A proline sits at the end of a short strand in the target, a putative DnaT-like domain-containing protein, and leads into a loop carrying two more prolines. An isoleucine, a methionine and several acidic residues lie nearby, so the site offers both nonpolar surface and negative charge.

The target sequence is: MAITLRIQNDNGNTENANSYIDVDWFKEYCEESGYDIMAEFGEPDQSDPPVIAVNEELIKVHLVRAKKHMDIAHTYKGEAASNDGSSAFPRHDLTDRAGYLVTGIALPMKQAQAEFAWLSKTLPEGLNPNPTRDASGALVTQISERVGPISESKSFAMGGSYVKPTYPVPDGILKAAGYVMTGGTIIRG

The starting design is a helical minibinder of 63 residues: SSEEERRAAEEMEELLLRLFEHAYEQGDIEQMSVLVRLYDRRITPRAAPQFERLREALRAAQQ

Folding the sequences together gives this model.
């Protein structure tokens, strides 16, 4: 079944948007960045003999995953401005690092999605918002390393704590652009 | 990874190798180059010696 990308626009009114960029934009970004699309997304086609061609449907899968992740990865400045609430961007009252108002779907937002899509494909676990858990729901850290069988092993069992994965390049693009609320911790007791 | 993922990876490696041998017989340097890059990204530890042979064959064909 073919995936339809629904590209969010500068006015935020694409219904149920699932991406900020299309397949061609992603391909061009990767070529400029030295990311080998053919090596990562190439698959044998149906010709005889088969020829390796870029699997564009697979690119769409990762663009959609990347957009979903990006929309929840950070607390962004300003307020979400998409018409139906489908997207973190565009934003009202978003200013960049230099203090200028940012409108629409700006270049760093597109670049960050492309980087997340690349990582979604290239990382073994992809963009995993929830780390692996055992049957009890506890976080699995692979440390059950047999060290002290006792209380250290039990510390996982309390599984309440989740540490979000970080992705330095796309996170860095968004932070360098000034879009991410930093520091701002919680608590208001 | 799951046994299904390992089996699929091994099947893909075998397919890529057959495609490389076909490209080699046809003298298709561009296709050989694409296949080496795909194989490099998808190689398992058991196939590392074969990969080195493919890289050598590509270099020889490019001369």
């Amino acid at each position: 079944m073919a995936i339809t990308l629904r590209i969010q626009n500068d006015n935020g009114n694409t219904e149920n948007a699932n991406s900020y960029i299309d397949v061609d934009w992603f391909k061009e970004y990767c070529e400029e960045s030295g990311y080998d699309i053919m090596a990562e997304f190439g698959e044998p086609d149906q010709s005889d003999p088969p020829v390796i061609a870029v699997n564009e449907e697979l690119i769409k899968v990762h663009l959609v995953r990347a957009k979903k992740h990006m929309d929840i990865a950070h607390t962004y400045k300003g307020e979400a401005a998409s018409n139906d609430g489908s997207s973190a961007f565009p934003r009202h009252d978003l200013t960049d690092r230099a203090g200028y108002l940012v409108t629409g779907i700006a270049l760093p937002m597109k670049q960050a999605q492309a980087e997340f899509a690349w990582l979604s494909k290239t990382l073994p676990e992809g963009l995993n918002p929830n780390p692996t858990r055992d049957a009890s729901g506890a976080l699995v850290t692979q440390i059950s390393e047999r060290v002290g069988p006792i209380s250290e092993s039990k510390s996982f069992a309390m599984g309440g704590s989740y540490v979000k994965p970080t992705y330095p390049v796309p996170d860095g693009i968004l932070k360098a652009a000034g879009y991410v609320m930093t520091g701002g911790t919680i608590i208001r007791g | 990874s799951s046994e299904e993922e390992r089996r699929a990876a091994e099947e893909m490696e075998e397919l890529l190798l057959r495609l490389f041998e076909h490209a080699y017989e046809q003298g298709d340097i561009e296709q050989m180059s694409v296949l080496v890059r795909l194989y490099d990204r998808r190689i398992t530890p058991r196939a590392a010696p074969q990969f080195e042979r493919l890289r050598e064959a590509l270099r020889a064909a490019q001369q």

All structures and binding outcomes here are computational predictions, and none has been measured. Each round edits the incumbent, the best design so far, and is judged against it.

## Round 1: Leu15 and Arg37

Binder Leu15, on helix 1, rests against target Pro44, while Arg37, on helix 2, forms a salt bridge with target Asp36. Does p.Leu15Arg/p.Arg37Gly improve binding, or is it a liability?

It is a predicted liability, and the starting design stays. The variant has no reliable placement on the target. Charging a nonpolar contact and removing a salt bridge could each be responsible.

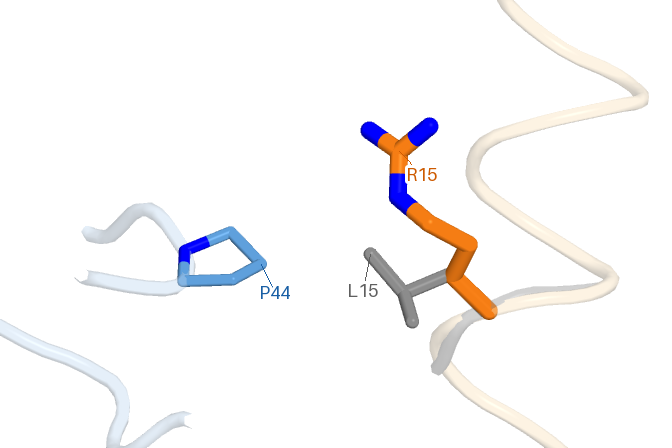
The p.Leu15Arg edit, overlaid on the earlier pose near target Pro44, with the old side chain gray, the new one orange and the target blue. Only one of the repeated predictions is pictured each time, with dashes for its possible hydrogen bonds; some don't hold up in repeat predictions, and the text doesn't count them.

## Round 2: Arg42

On helix 2, binder Arg42 hydrogen-bonds to the backbone of target Ala39, Glu40 and Gly42. What would you predict for complex formation with p.Arg42Ala?

Complex formation is predicted to be disfavoured, so the edit is dropped. The new contacts are uncertain, but alanine's methyl group cannot donate hydrogen bonds, which probably explains the loss.

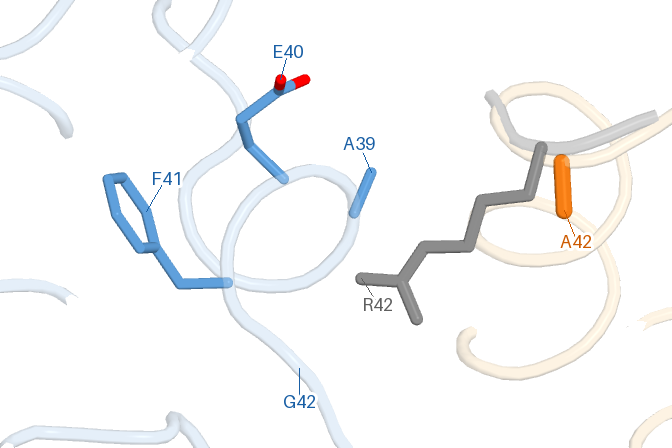
The p.Arg42Ala edit beside target Ala39, Glu40, Phe41 and Gly42.

## Round 3: Val34

Binder Val34, also on helix 2, nestles against target Met38 and Ile52. How would p.Val34His change the binder's engagement with the target?

Predicted engagement weakens, and valine stays. No dependable bound arrangement emerges. Histidine's polar ring may be a poor partner for these two nonpolar side chains.

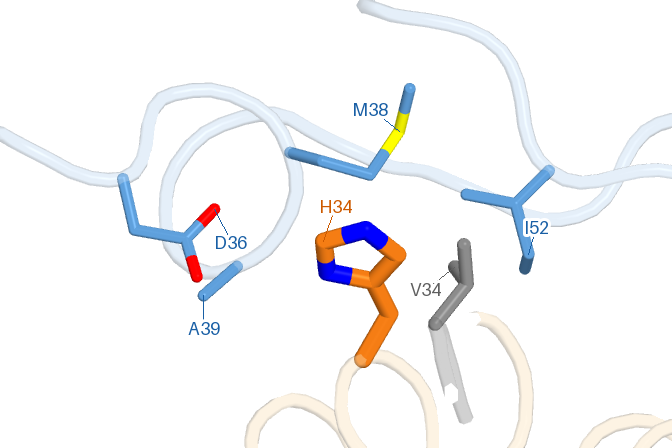
The p.Val34His edit near target Met38 and Ile52.

## Round 4: Leu38

A helical turn further along, binder Leu38 lies against target Ala39, Gly42 and Ile52. Does p.Leu38Phe help binding or hinder it?

It is expected to hinder binding and is set aside. The modelled complex is too uncertain to inspect. Phenylalanine is hydrophobic too, so the trouble may be the shape of its broad, rigid ring.

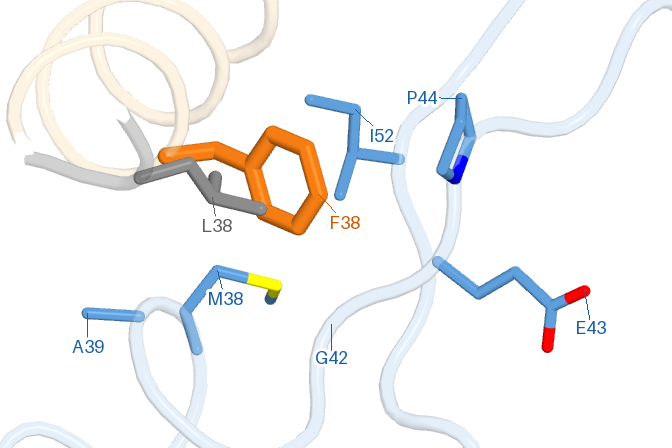
The p.Leu38Phe edit among target Ala39, Gly42 and Ile52.

## Round 5: Arg41 and Arg42

Binder Arg41 touches target Ala39 and forms a salt bridge with target Glu40, next to the backbone bonds made by binder Arg42. What happens to complex formation with p.Arg41His/p.Arg42Trp?

It is predicted to be disfavoured, and both arginines remain. The variant's position is unresolved. Two largely uncharged rings probably cannot replace long, cationic hydrogen-bond donors, though their separate effects are unknown.

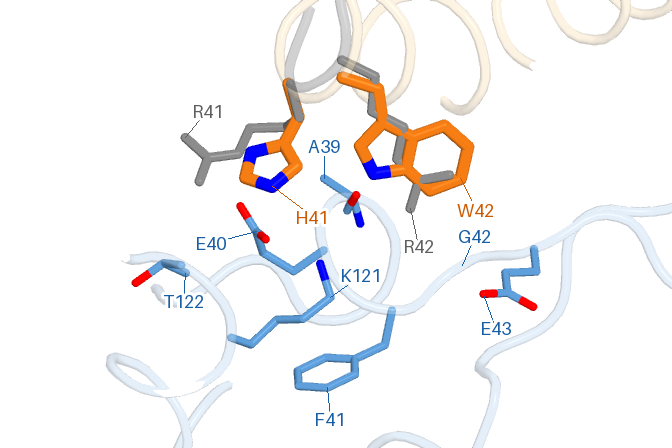
The p.Arg41His/p.Arg42Trp edits, overlaid on the earlier pose near target Ala39, Glu40 and Gly42.

## Round 6: Leu16

Binder Leu16, on helix 1, only grazes target Ile52. How would p.Leu16Met affect engagement?

Computed engagement weakens, so leucine is kept. The variant cannot be placed with confidence, and the slight original contact does not explain the result.

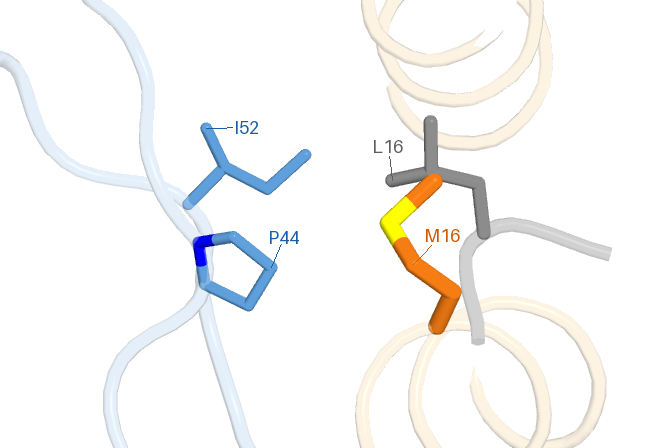
The p.Leu16Met edit near target Pro44 and Ile52.

## Round 7: His22, Val34 and Arg41

Binder His22, on helix 1, leans on target Pro49. Binder Val34 meets target Met38 and Ile52, and binder Arg41 pairs with target Glu40. Is p.His22Val/p.Val34Tyr/p.Arg41Lys an improvement or a liability?

The set is a predicted liability and is discarded. No trustworthy complex shows why. Losing a ring against proline, enlarging position 34 or shortening the cationic side chain could each contribute.

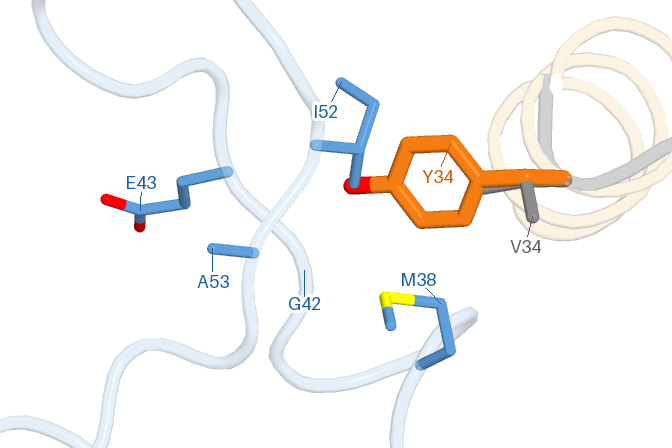
The p.Val34Tyr edit, overlaid on the earlier pose near target Met38 and Ile52.

## Round 8: Met12

Binder Met12, on helix 1, lies against target Pro44. What do you expect p.Met12Phe to do to complex formation?

Complex formation is predicted to be favoured, and this variant becomes the incumbent. Phe12 covers the same proline, and aromatic faces often pair well with proline rings, a plausible reason for the gain. Binder Arg42 also now sits near target Lys121, a like charge.

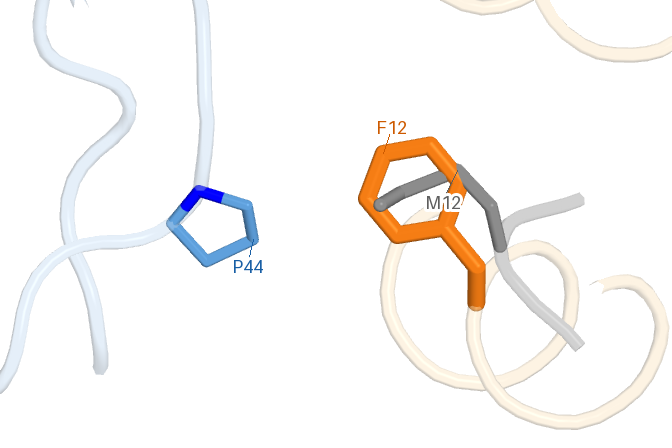
The p.Met12Phe edit beside target Pro44.

## Round 9: Arg42

Binder Arg42 still bonds to the backbone of target Ala39, Glu40 and Gly42, with target Lys121 close by. How would p.Arg42Asn change engagement?

It weakens modelled engagement, and arginine stays. The bound geometry is uncertain. Asparagine removes the like charge and can donate hydrogen bonds, but it may be too short to reach that backbone.

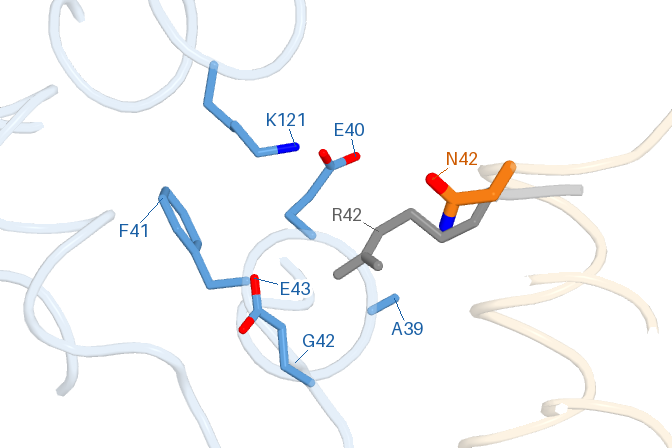
The p.Arg42Asn edit near target Ala39, Glu40, Gly42 and Lys121.

## Round 10: His22 and Arg37

Binder His22 contacts target Pro49, and binder Arg37 pairs with target Asp36. Does p.His22Trp/p.Arg37Asn benefit binding or harm it?

Predicted binding is far worse, and the incumbent holds. No convincing placement results. Asparagine cannot keep the salt bridge, and tryptophan may crowd the target's loop, but neither edit is tested alone.

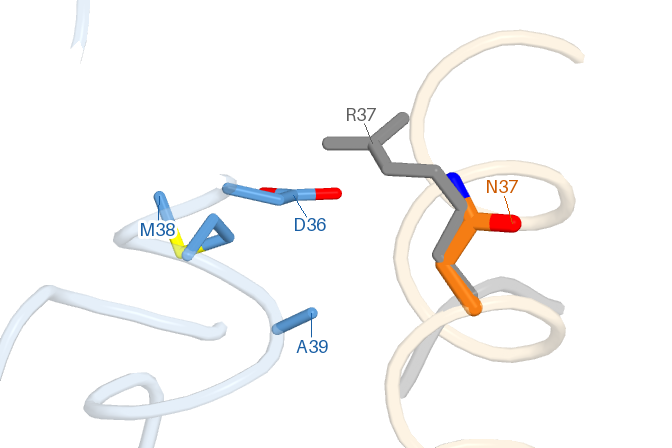
The p.Arg37Asn edit near target Asp36, Met38 and Ala39.

## Round 11: Arg37 and Arg41

The binder's Arg37 and Arg41 form salt bridges with the target's Asp36 and Glu40, respectively. How should complex formation respond to p.Arg37Gly/p.Arg41Asp?

It is predicted to be strongly disfavoured, so neither edit is kept. With no reliable structure, chemistry suggests the reasons: both bridges go, aspartate may repel target Glu40, and glycine may loosen the helix.

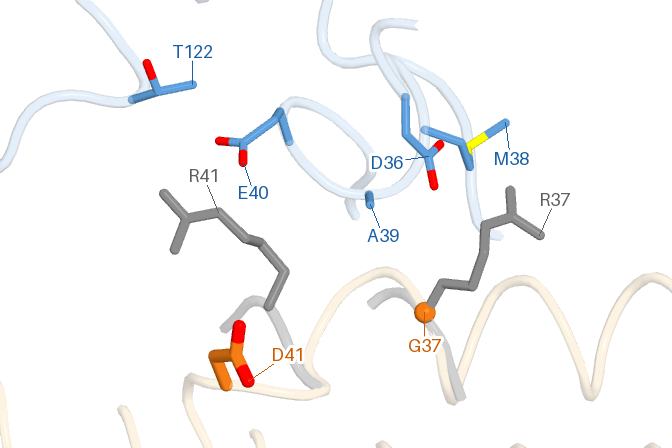
The p.Arg37Gly/p.Arg41Asp edits, overlaid on the earlier pose near target Asp36 and Glu40.

## Round 12: Leu16

Binder Leu16 still just brushes target Ile52. What would p.Leu16Val do to engagement?

Predicted engagement is about the same, and the incumbent stays. Val16 has no consistent target contact. Binder Leu38 loses touch with target Ala39, and binder Arg42 trades its backbone bond to target Glu40 for packing against that residue. Position 16 seems peripheral here, which leaves methionine's earlier cost unexplained.

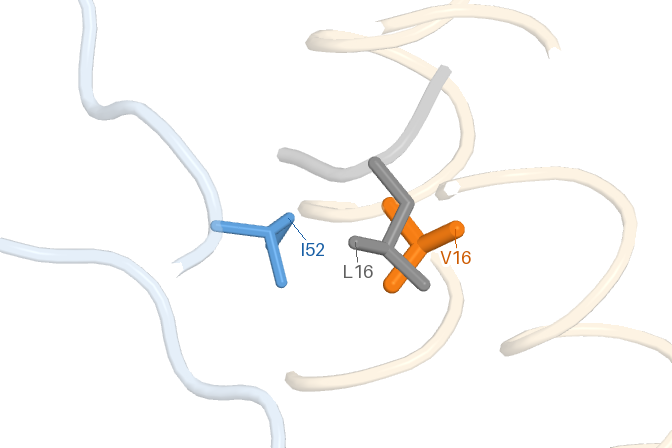
The p.Leu16Val edit near target Ile52.

## Round 13: Leu15, Arg41 and Arg42

Binder Leu15 touches target Pro44, while the binder's Arg41 and Arg42 hold target Glu40 and the surrounding backbone. Does p.Leu15Ala/p.Arg41Lys/p.Arg42Lys improve binding, or is it a liability?

It is predicted to be a large liability and is dropped. Its contacts cannot be read reliably. Lysine keeps the charge but lacks arginine's flat array of hydrogen-bond donors, which may matter, although trimming Leu15 could also account for the loss.

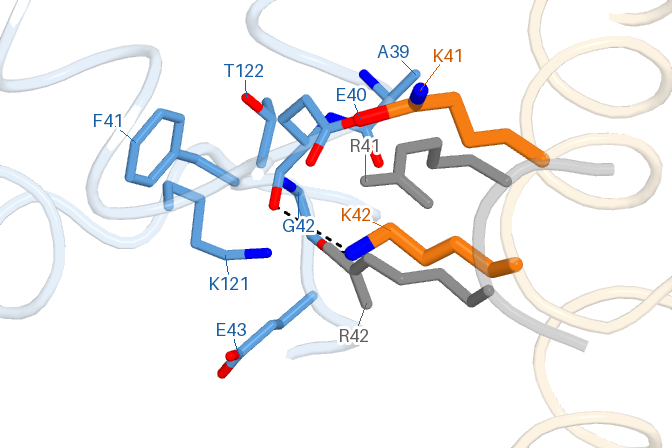
The p.Arg41Lys/p.Arg42Lys edits near target Ala39, Glu40 and Gly42.

## Round 14: Leu19, Val34 and Leu35

Binder Leu19, on helix 1, meets target Pro44 and Pro50. On helix 2, binder Val34 touches target Met38 and, with binder Leu35, target Ile52. What is your prediction for complex formation with p.Leu19Ala/p.Val34Ala/p.Leu35Ala?

Complex formation is predicted to be strongly favoured, and all three alanines join Phe12 in the new incumbent. Ala19 contacts target Pro50 and Ile52, Ala34 keeps valine's partners, and Ala35 only skims target Ile52.

Elsewhere, binder Leu15 gains target Pro50, binder Leu16 gains target Pro44, and binder Arg18 forms a salt bridge with target Asp48. Smaller side chains may let the target's strands and loop settle closer to helix 1, though no single edit can take the credit.

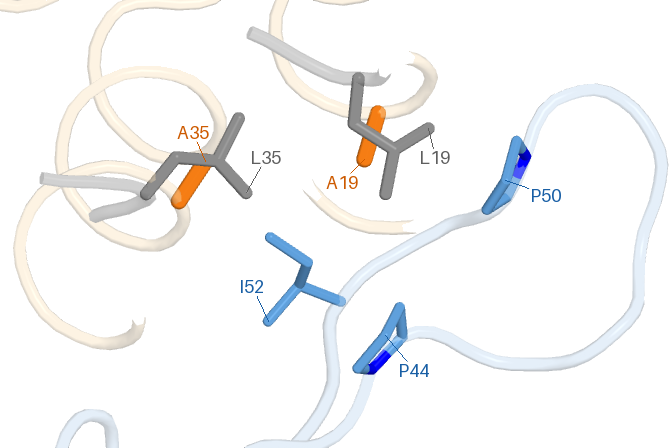
The p.Leu19Ala/p.Leu35Ala edits near target Pro44, Pro50 and Ile52.

## Round 15: Leu17 and Gln50

The binder's Leu17, on helix 1, and Gln50, on helix 3, make no lasting contact with the target. How would p.Leu17Arg/p.Gln50Glu alter engagement?

Computed engagement is essentially unchanged, and the edits are not carried forward. Neither new side chain holds on to the target, which probably explains why the added charges matter little.

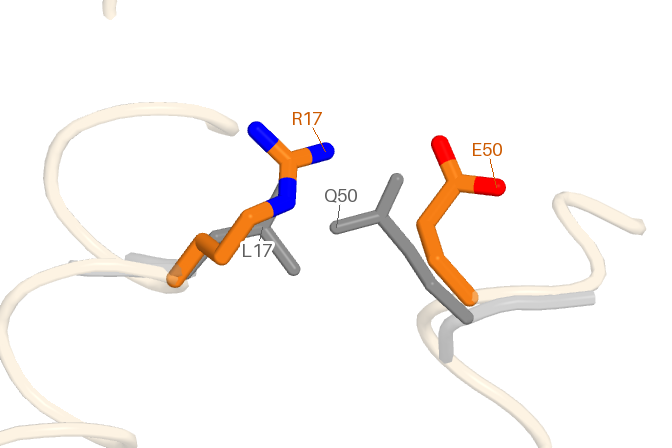
The p.Leu17Arg/p.Gln50Glu edits, with the old binder overlaid on the new pose and no target residue near enough to draw.

## Round 16: Ala34 and Ile43

Binder Ala34 sits against target Met38 and Ile52, while binder Ile43, in a loop, has no regular target partner. Does p.Ala34Tyr/p.Ile43Gly help binding or hinder it?

It improves predicted binding, and both edits enter the incumbent. Tyr34 contacts the same pair, and Gly43 remains without a partner. Binder Arg42 gains a salt bridge with target Glu43 but loses its backbone bond to target Glu40, and binder Leu38 leaves target Ala39.

The tyrosine ring may cover more nonpolar surface, or glycine may let the end of helix 2 adjust. Tyrosine also appears in the unsuccessful set of round 7, so companion edits or surroundings seem to matter.

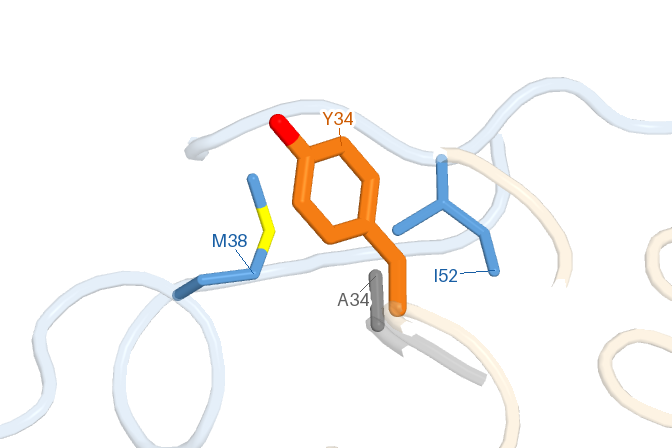
The p.Ala34Tyr edit beside target Met38 and Ile52.

## Round 17: Leu38

Binder Leu38 now fits against target Met38, Gly42 and Ile52. How would p.Leu38His change engagement?

Predicted engagement weakens sharply, and leucine stays. His38 hydrogen-bonds to the backbone of target Met38 and Gly42 and touches target Ala39 and Gly42, but no longer packs against target Ile52. Binder Leu16 also loses that isoleucine, while binder Arg41 loses its packing, and Arg42 its backbone bond, with target Ala39. The new hydrogen bonds apparently cannot repay the loss of a good nonpolar fit.

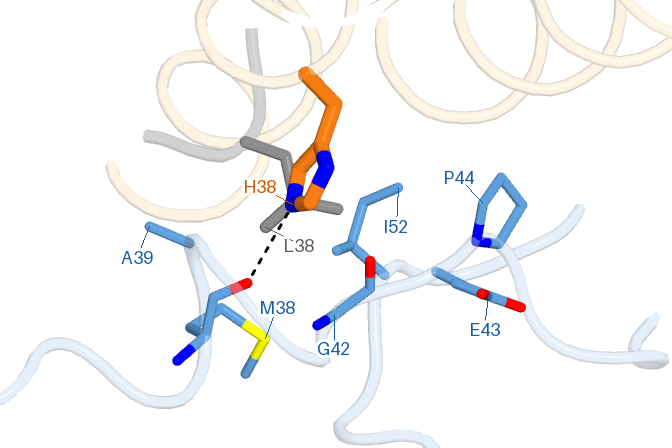
The p.Leu38His edit among target Met38, Ala39, Gly42 and Ile52.

## Round 18: Ala35 and Arg42

Binder Ala35 hardly reaches target Ile52. Binder Arg42 bonds to the backbone of target Ala39 and Gly42 and pairs with target Glu43, near target Lys121. What would p.Ala35Leu/p.Arg42Ala mean for complex formation?

It is predicted to be strongly disfavoured, and the incumbent stands. No dependable complex emerges. Round 2 makes the missing arginine a likely cause, and restored bulk at position 35 may add to the cost.

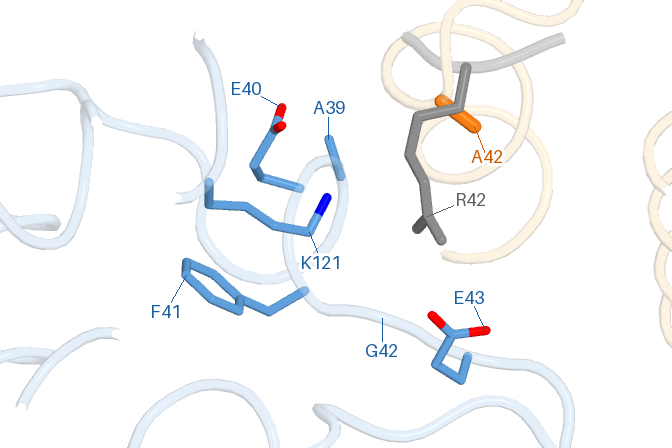
The p.Arg42Ala edit, overlaid on the earlier pose near target Ala39, Gly42 and Glu43.

## What the predictions favour

The best design overall comes from round 16 and carries p.Met12Phe/p.Leu19Ala/p.Val34Tyr/p.Leu35Ala/p.Ile43Gly. Its predicted binding is far better than the start's, and its interface is modelled with confidence.

Its sequence is: SSEEERRAAEEFEELLLRAFEHAYEQGDIEQMSYAVRLYDRRGTPRAAPQFERLREALRAAQQ

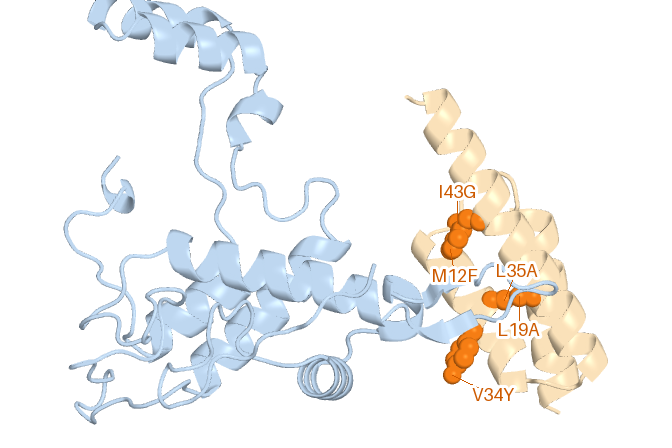
The whole final complex, with the target pale blue, the binder pale orange and side chains that differ from the start as orange spheres.

On binder helix 1, the predictions favour nonpolar cover for the target's prolines: aromatic Phe12, with Leu15 and Leu16, against target Pro44. Further along, binder His22 meets target Pro49, and binder Arg18 lies on target Pro50 while pairing with target Asp48.

Around target Ile52, they favour fit over sheer bulk. The binder has small residues at 19 and 35, leucine at 38, and Gln31 bonding to the isoleucine's backbone. Position 34 accommodates alanine or tyrosine against target Met38 and Ile52, though the support for those choices, for Ala19 and Ala35, and for Gly43 comes only from combined edits.

Along helix 2, they favour arginines at 37, 41 and 42, facing the target's Asp36, Glu40 and Glu43. The case is clearest for Arg42, which also grips the target's backbone and is the only one of the three replaced alone. The changes to avoid, by these predictions, are removing those arginines, putting phenylalanine or histidine at 38, and introducing histidine at 34 or methionine at 16.